How does a small protein grip a surface that is both greasy and charged? The target here, a bacterial restriction system protein with an Mrr-like N-terminal domain, posed that problem. Its largely helical site mixed aromatic rings and leucines, which favor burial, with arginines, lysine and polar groups, which are costly to shield from water without a partner.

The binder was a nanobody, and residues were numbered sequentially along each chain. Every structure and outcome was computed, and none came from a binding measurement.

Target: MAVPNFQEFFWPLLELASDGQEHTLTEAAEVVARRFGLTEAERNEPLPSGKQTRFWNRLSWARTYLQKAQLLASAGRARFRITERGRKVLEEHPPALDVSYLLE

Starting nanobody: QVQLVESGGGLVQPGGSLRLSCAASGSISSMNITGWYRQAPGEQRESVASMLLGIKAFYADSVKGRFTISRDNAKNTVALQMNSLKPEDTAVYYCHALLGPTDDPRSYWGQGTQVTVSS

In silico complex, binder last:
Amino acid sequence: MAVPNFQEFFWPLLELASDGQEHTLTEAAEVVARRFGLTEAERNEPLPSGKQTRFWNRLSWARTYLQKAQLLASAGRARFRITERGRKVLEEHPPALDVSYLLE
Amino acid sequence: QVQLVESGGGLVQPGGSLRLSCAASGSISSMNITGWYRQAPGEQRESVASMLLGIKAFYADSVKGRFTISRDNAKNTVALQMNSLKPEDTAVYYCHALLGPTDDPRSYWGQGTQVTVSS
Repeated sequence: MAVPNFQEFFWPLLELASDGQEHTLTEAAEVVARRFGLTEAERNEPLPSGKQTRFWNRLSWARTYLQKAQLLASAGRARFRITERGRKVLEEHPPALDVSYLLE
Repeated sequence: QVQLVESGGGLVQPGGSLRLSCAASGSISSMNITGWYRQAPGEQRESVASMLLGIKAFYADSVKGRFTISRDNAKNTVALQMNSLKPEDTAVYYCHALLGPTDDPRSYWGQGTQVTVSS
């Protein structure tokens, strides 16, 4: 399976943070890779630059968008936690949590 | 290469208003994520307001209803109107611009402008 588009990671990241605790992207990477059944090859596929993997890049962008949309908040030292707005989105359980949803 | 310069900070009484401006040396319209962050002494930098794809504005709960982010492509600026200021709004405010998602992200920060809310 190919690494999903970054929007596919929105919901899993929000769910991971649903416990209200601080999380790191490194922790999230382990959970999300398992959830999508990524192989070691897919998980470790480098970007052309060689500076990071495609998986890490896309997961990082997903977290960034959720933070910009105020569904996640930075908790410092590369940690994040869910916001009240993020909790409300989880309760709504929209059919798809994607960029279009964030722009509504 | 984009350079960002904030202005409009200062000392203001509780309940007062300030308008911060962020001038860009390159086209800000090509940056599809813009925003304002703030950092108080001893605290971590936090997101205050952002504008995603030049379309939708988002605000931290602590400032919602009091602050308004806007973008002026003709003046190549991003602004933050801050009303009903409180002592807890005291911080250095930073403009941020980001182009993404992309495999080679570009992120730009201003040097910051001090906002102090005190009687």

Each candidate carried swaps in the nanobody and was compared with the reference, the best design up to that point.

The first candidate, I33V+D103T, ranked far lower than the start. In CDR1, Ile33 had rested against the target's Tyr65 and Lys68, while Asp103 in CDR3 had touched target Leu47 and formed a salt bridge with Arg54. The swaps trimmed a hydrophobic side chain and removed a charge, and no reliable pose emerged.

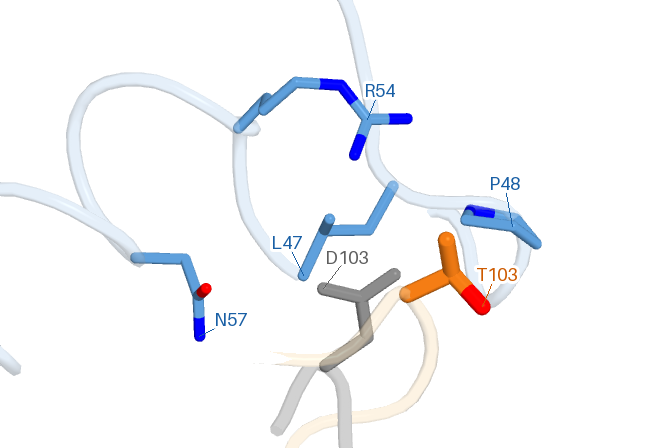
D103T near target Leu47, Pro48, Arg54 and Asn57, with the old side chain gray, the new one orange and target residues blue. Only one of the repeated predictions is pictured each time, with dashes for its possible hydrogen bonds; some don't hold up in repeat predictions, and the text doesn't count them.

T102N+P105G scored below the reference. Thr102 had hydrogen-bonded through its backbone to the target's Asn57 and Trp61, and Pro105 had leaned on that tryptophan. The new pose was uncertain; glycine may have loosened CDR3, though its effect was not isolated.

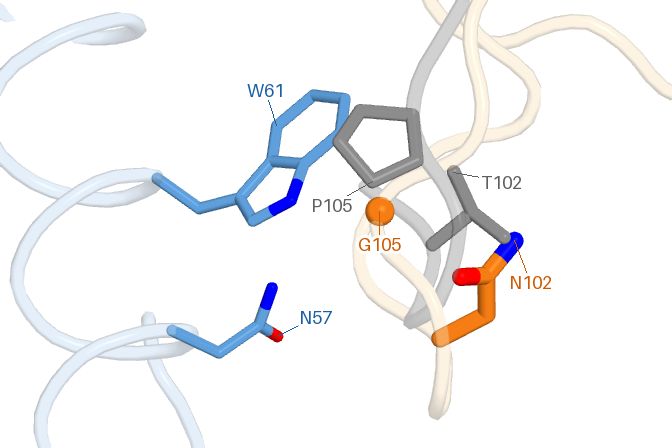
T102N+P105G beside target Asn57 and Trp61.

For L99K, the predicted effect was positive, and it became the reference. Leucine and lysine alike only grazed the target's Trp61, so the contacts did not explain the gain.

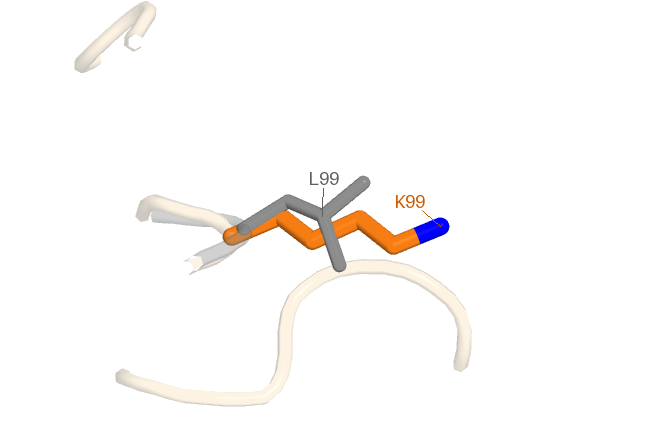
L99K, with no target residue near enough to draw.

K56I+D103N ranked far lower. Lys56 in CDR2 had lain against target Leu103 and hydrogen-bonded to the backbone of target Glu104, a bond that isoleucine's side chain cannot make. Asp103, next to target Leu47, lost its charge as well, and the binder could not be placed with confidence.

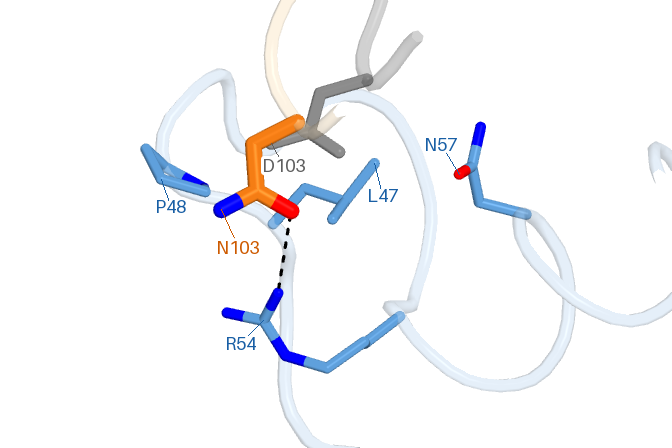
D103N near target Leu47, Pro48, Arg54 and Asn57.

P101N had a strongly negative predicted effect. The proline had nestled among the target's Phe6, Trp61 and Tyr65, whereas asparagine found no lasting contact. Hydrogen bonds to target Tyr65, Gln70 and Gly76 also vanished, suggesting that the whole binder had shifted.

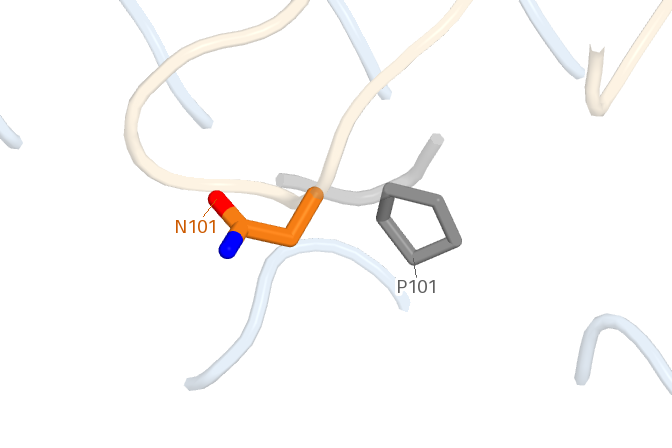
P101N, with the old binder overlaid on the new pose and no target residue close enough to show.

P101N+T102N scored above the reference and replaced it. Asn101 now sat against the target's Phe6 and Tyr65, hydrogen-bonding to Tyr65 and, through its backbone, to Asn57. Asn102 traded threonine's bonds to Asn57 and Trp61 for packing on target Asn5 and Arg58, with hydrogen bonds to Arg58 and the Phe6 backbone.

Recall that P101N alone had fallen far short. An amide can both donate and accept hydrogen bonds, and the one at 102 plausibly anchored the loop where its neighbor could also find partners.

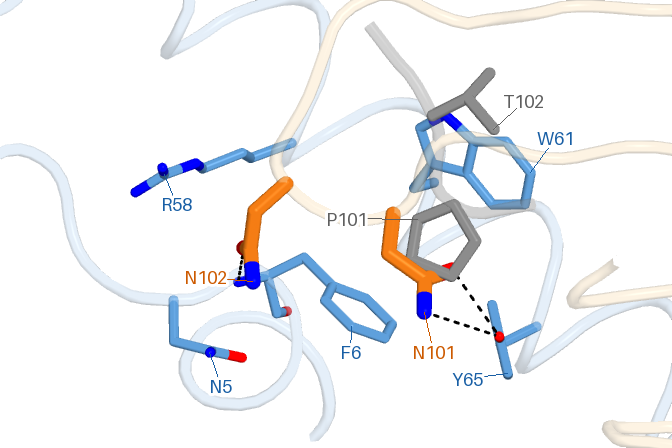
P101N+T102N among target Asn5, Phe6, Arg58, Trp61 and Tyr65.

Y59H+G100Y scored far below this new reference. His59 kept the backbone bond to the target's Gln70, and Tyr100 reached target Phe6 and Trp61, where glycine had hardly made contact. But Asn101 lost its hold on Phe6 and Asn57, so the added ring may have crowded out its neighbor.

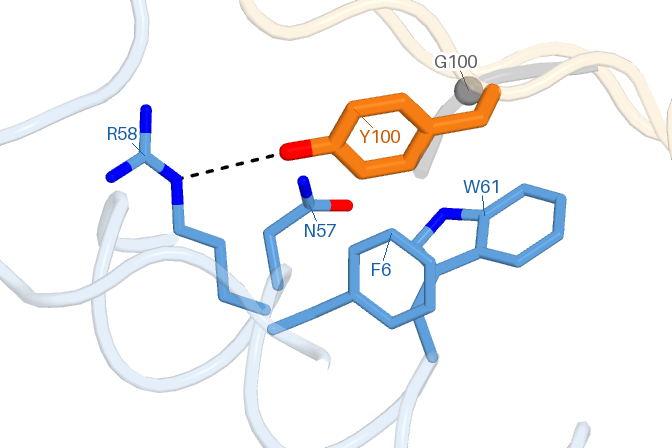
G100Y beside target Phe6, Asn57, Arg58 and Trp61.

With N32G+D104A, the predicted effect was strongly negative. Asn32 had only brushed the target, but Asp104 had lain against target Leu47 and Ser49, hydrogen-bonding to the serine's side chain and backbone. Alanine offered no side-chain acceptor, and no dependable pose was found.

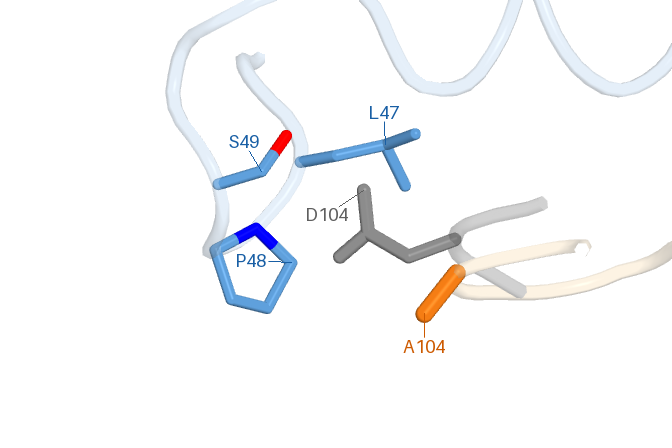
D104A near target Leu47, Pro48 and Ser49.

D103E+P105A ranked about level, so the reference stayed. The longer Glu103 kept aspartate's backbone bond to the target's Asn57 and added a salt bridge to Arg54, while Ala105 touched Trp61 as proline had. An extra ion pair need not help, perhaps because water already serves exposed charges well.

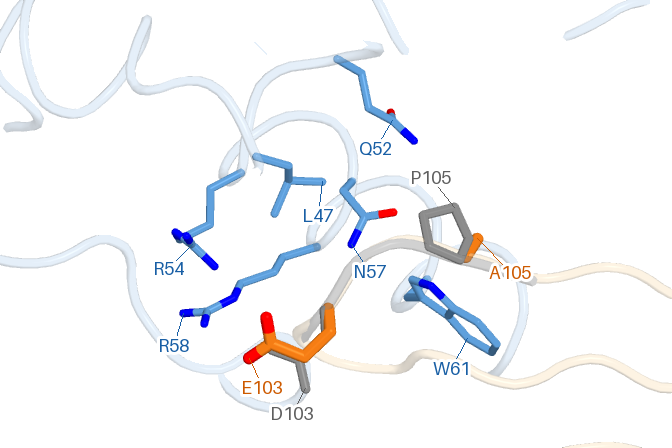
D103E+P105A with target Leu47, Gln52, Arg54, Asn57, Arg58 and Trp61.

D104N ranked far lower. Asparagine is nearly the shape of aspartate, yet it lost the packing on target Leu47 and the hydrogen bonds to Ser49, which it scarcely reached. Neighboring CDR3 contacts rearranged too. This single swap suggested that the carboxylate, the stronger acceptor, held this part of the loop in place.

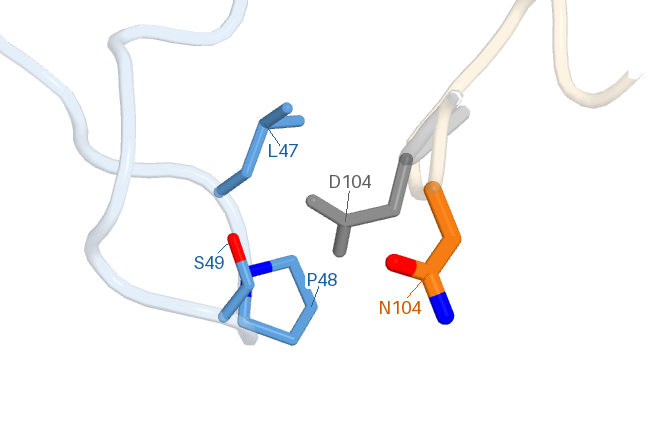
D104N near target Leu47, Pro48 and Ser49.

The predicted effect of I55F+F58Y, both in CDR2, was negative. Where isoleucine had touched just the target's Leu103, Phe55 also spread over Tyr65, Lys68, Ala69 and Leu102. However, Tyr58 largely gave up phenylalanine's seat on target Lys68, Ala69 and Gln70, and the binder's Ile33 and Tyr37 lost Lys68. The new packing apparently came at the expense of the old.

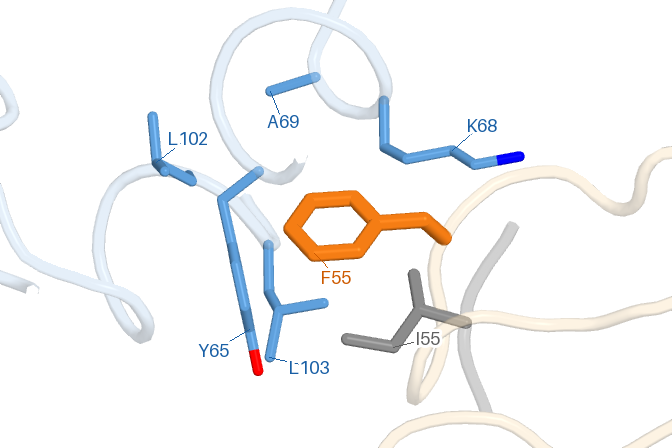
I55F against target Tyr65, Lys68, Ala69, Leu102 and Leu103, with the old binder overlaid on the new pose.

K56M+N101H scored far below the reference. Methionine removed a positive charge near the target's Arg85, but also the group that had bonded to the target's Glu104 backbone. Histidine put a larger ring where Asn101 had fitted against target Phe6 and Tyr65. With the pose unresolved, neither swap could be singled out.

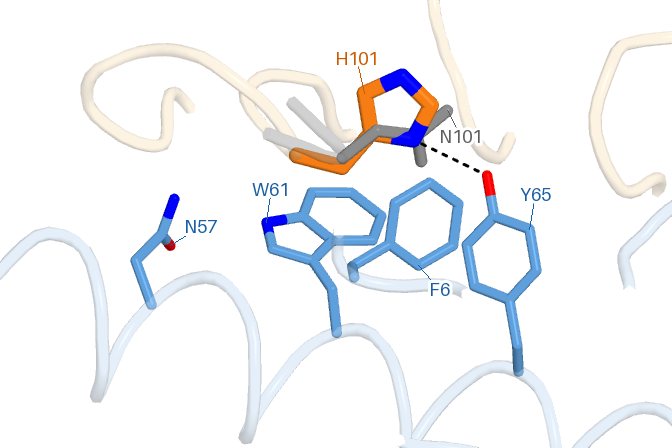
N101H among target Phe6, Asn57, Trp61 and Tyr65.

N32Y+N102A also ranked far lower. It added bulk at the fringe of the interface and deleted the amide that had engaged the target's Arg58 and Phe6 backbone. No trustworthy pose remained, consistent with an anchoring role for Asn102, although the tyrosine could have contributed.

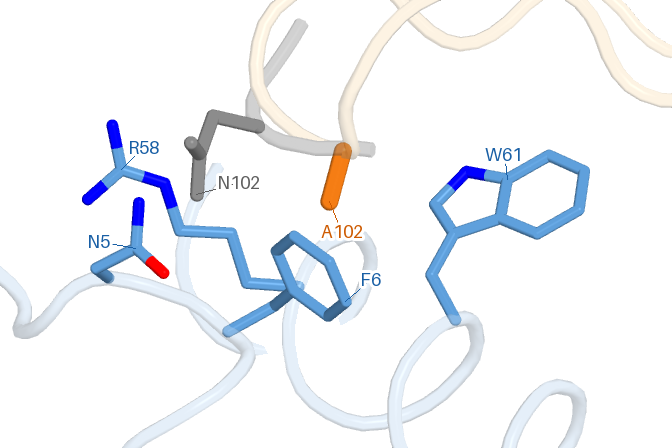
N102A near target Asn5, Phe6, Arg58 and Trp61.

For L53V+N101D, the predicted effect was strongly negative. Leu53 had only skimmed the target's Tyr65, Val99 and Leu103, while Asn101 had been tucked against target Phe6 and Tyr65. A charge may have been costly among those rings, but the model gave no firm pose to inspect.

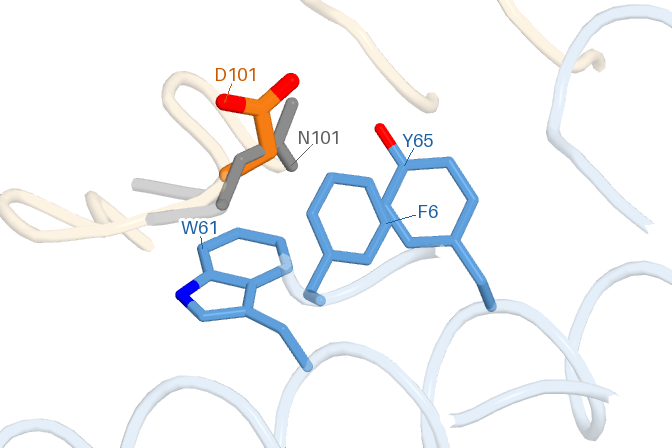
N101D, from L53V+N101D, beside target Phe6, Trp61 and Tyr65.

N32D+N101D scored far below the reference, again without a settled pose. Asn32 had made only glancing contact with the target's Trp61 and Tyr65. Aspartate at 101 had now fared badly with different partners, which cast suspicion on it without isolating it.

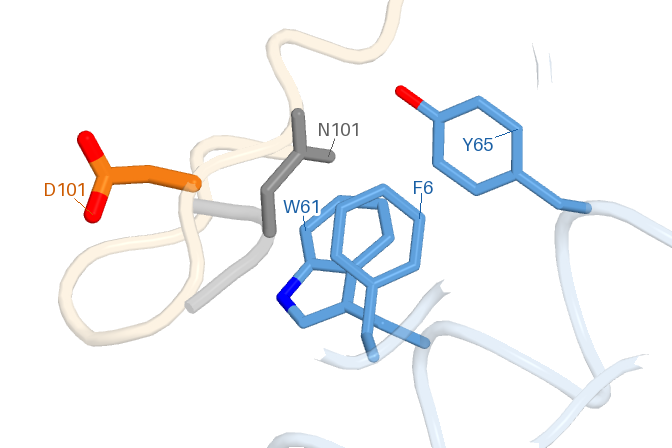
N101D, from N32D+N101D, beside target Phe6, Trp61 and Tyr65.

D103P+P105I ranked far lower. Asp103 had bonded through its backbone to the target's Asn57, and Pro105 had rested on target Trp61. Proline lacks a backbone NH and isoleucine branches close to the main chain, so either could have distorted CDR3. The binder's placement was left in doubt.

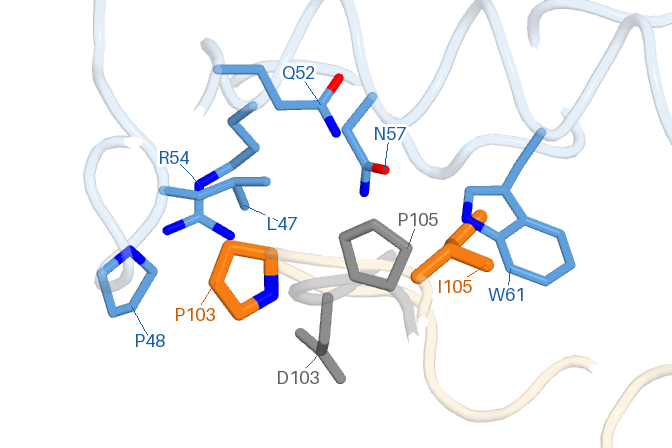
D103P+P105I overlaid on the earlier pose, near target Leu47, Pro48, Gln52, Arg54, Asn57 and Trp61.

S50K had a strongly negative predicted effect. The small Ser50 in CDR2 had touched and hydrogen-bonded to the target's Lys68. No credible pose survived, probably because a long, positive side chain now faced another.

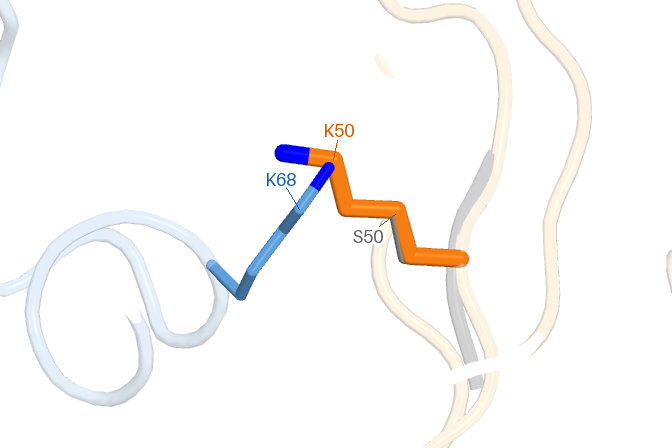
S50K overlaid on the earlier pose, next to target Lys68.

D104E+P105R ranked higher and became the reference. Glu104 kept a carboxylate, the packing on target Leu47 and a hydrogen bond to Ser49, though not to its backbone. Arg105 lay on target Trp61 as proline had, adding a hydrogen bond to Thr64 and a backbone bond to Asn57. Arginine suits an aromatic face bordered by polar groups, but the swaps had to share the credit.

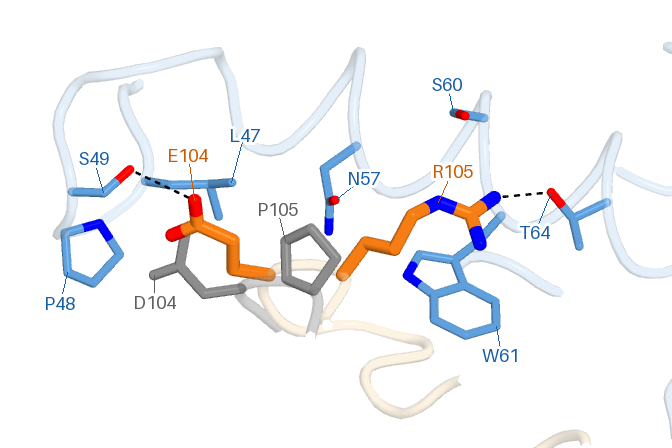
D104E+P105R with target Leu47, Pro48, Ser49, Asn57, Ser60, Trp61 and Thr64.

F58I+K99I scored below that reference. Phe58 had covered the target's Lys68, Ala69 and Gln70, whereas isoleucine reached only Gln70. Position 99 still just grazed target Trp61, but it lost the lysine favored earlier, so both swaps may have mattered.

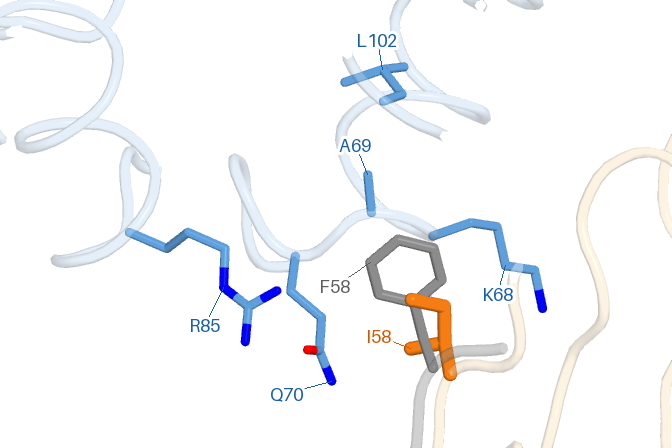
F58I near target Lys68, Ala69, Gln70, Arg85 and Leu102.

The best design overall therefore carried L99K+P101N+T102N+D104E+P105R, all in CDR3. It ranked far higher than the start, and its interface was predicted with confidence.

Final nanobody: QVQLVESGGGLVQPGGSLRLSCAASGSISSMNITGWYRQAPGEQRESVASMLLGIKAFYADSVKGRFTISRDNAKNTVALQMNSLKPEDTAVYYCHALKGNNDERRSYWGQGTQVTVSS

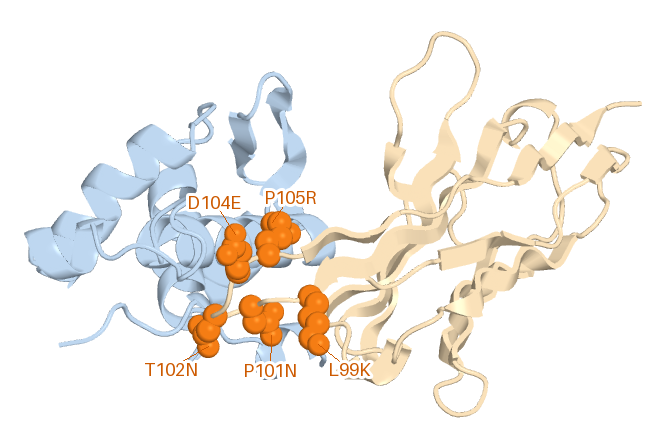
The final complex, with the target pale blue, the binder pale orange and the changed side chains as orange spheres.

So what did this target want? In CDR3, the predictions favored asparagines at 101 and 102 together, meeting the target's Phe6, Tyr65 and Arg58. They favored a carboxylate at 104 for target Ser49 and, alongside glutamate there, arginine at 105 across target Trp61. Either acid served at 103, and lysine was preferred at 99 for no visible reason.

Outside that loop, the favored designs surrounded the target's Lys68 with hydrophobic Ile33 and Phe58 and hydrogen-bonding Tyr37 and Ser50, while Ile55 and Lys56 met target Leu103. The clearest predicted liabilities were lysine at 50, a neutral amide at 104, and asparagine at 101 without its partner. Paired swaps also cautioned against a charge at 101, and against large rings at 55 or 100, whose new contacts came with the loss of established ones.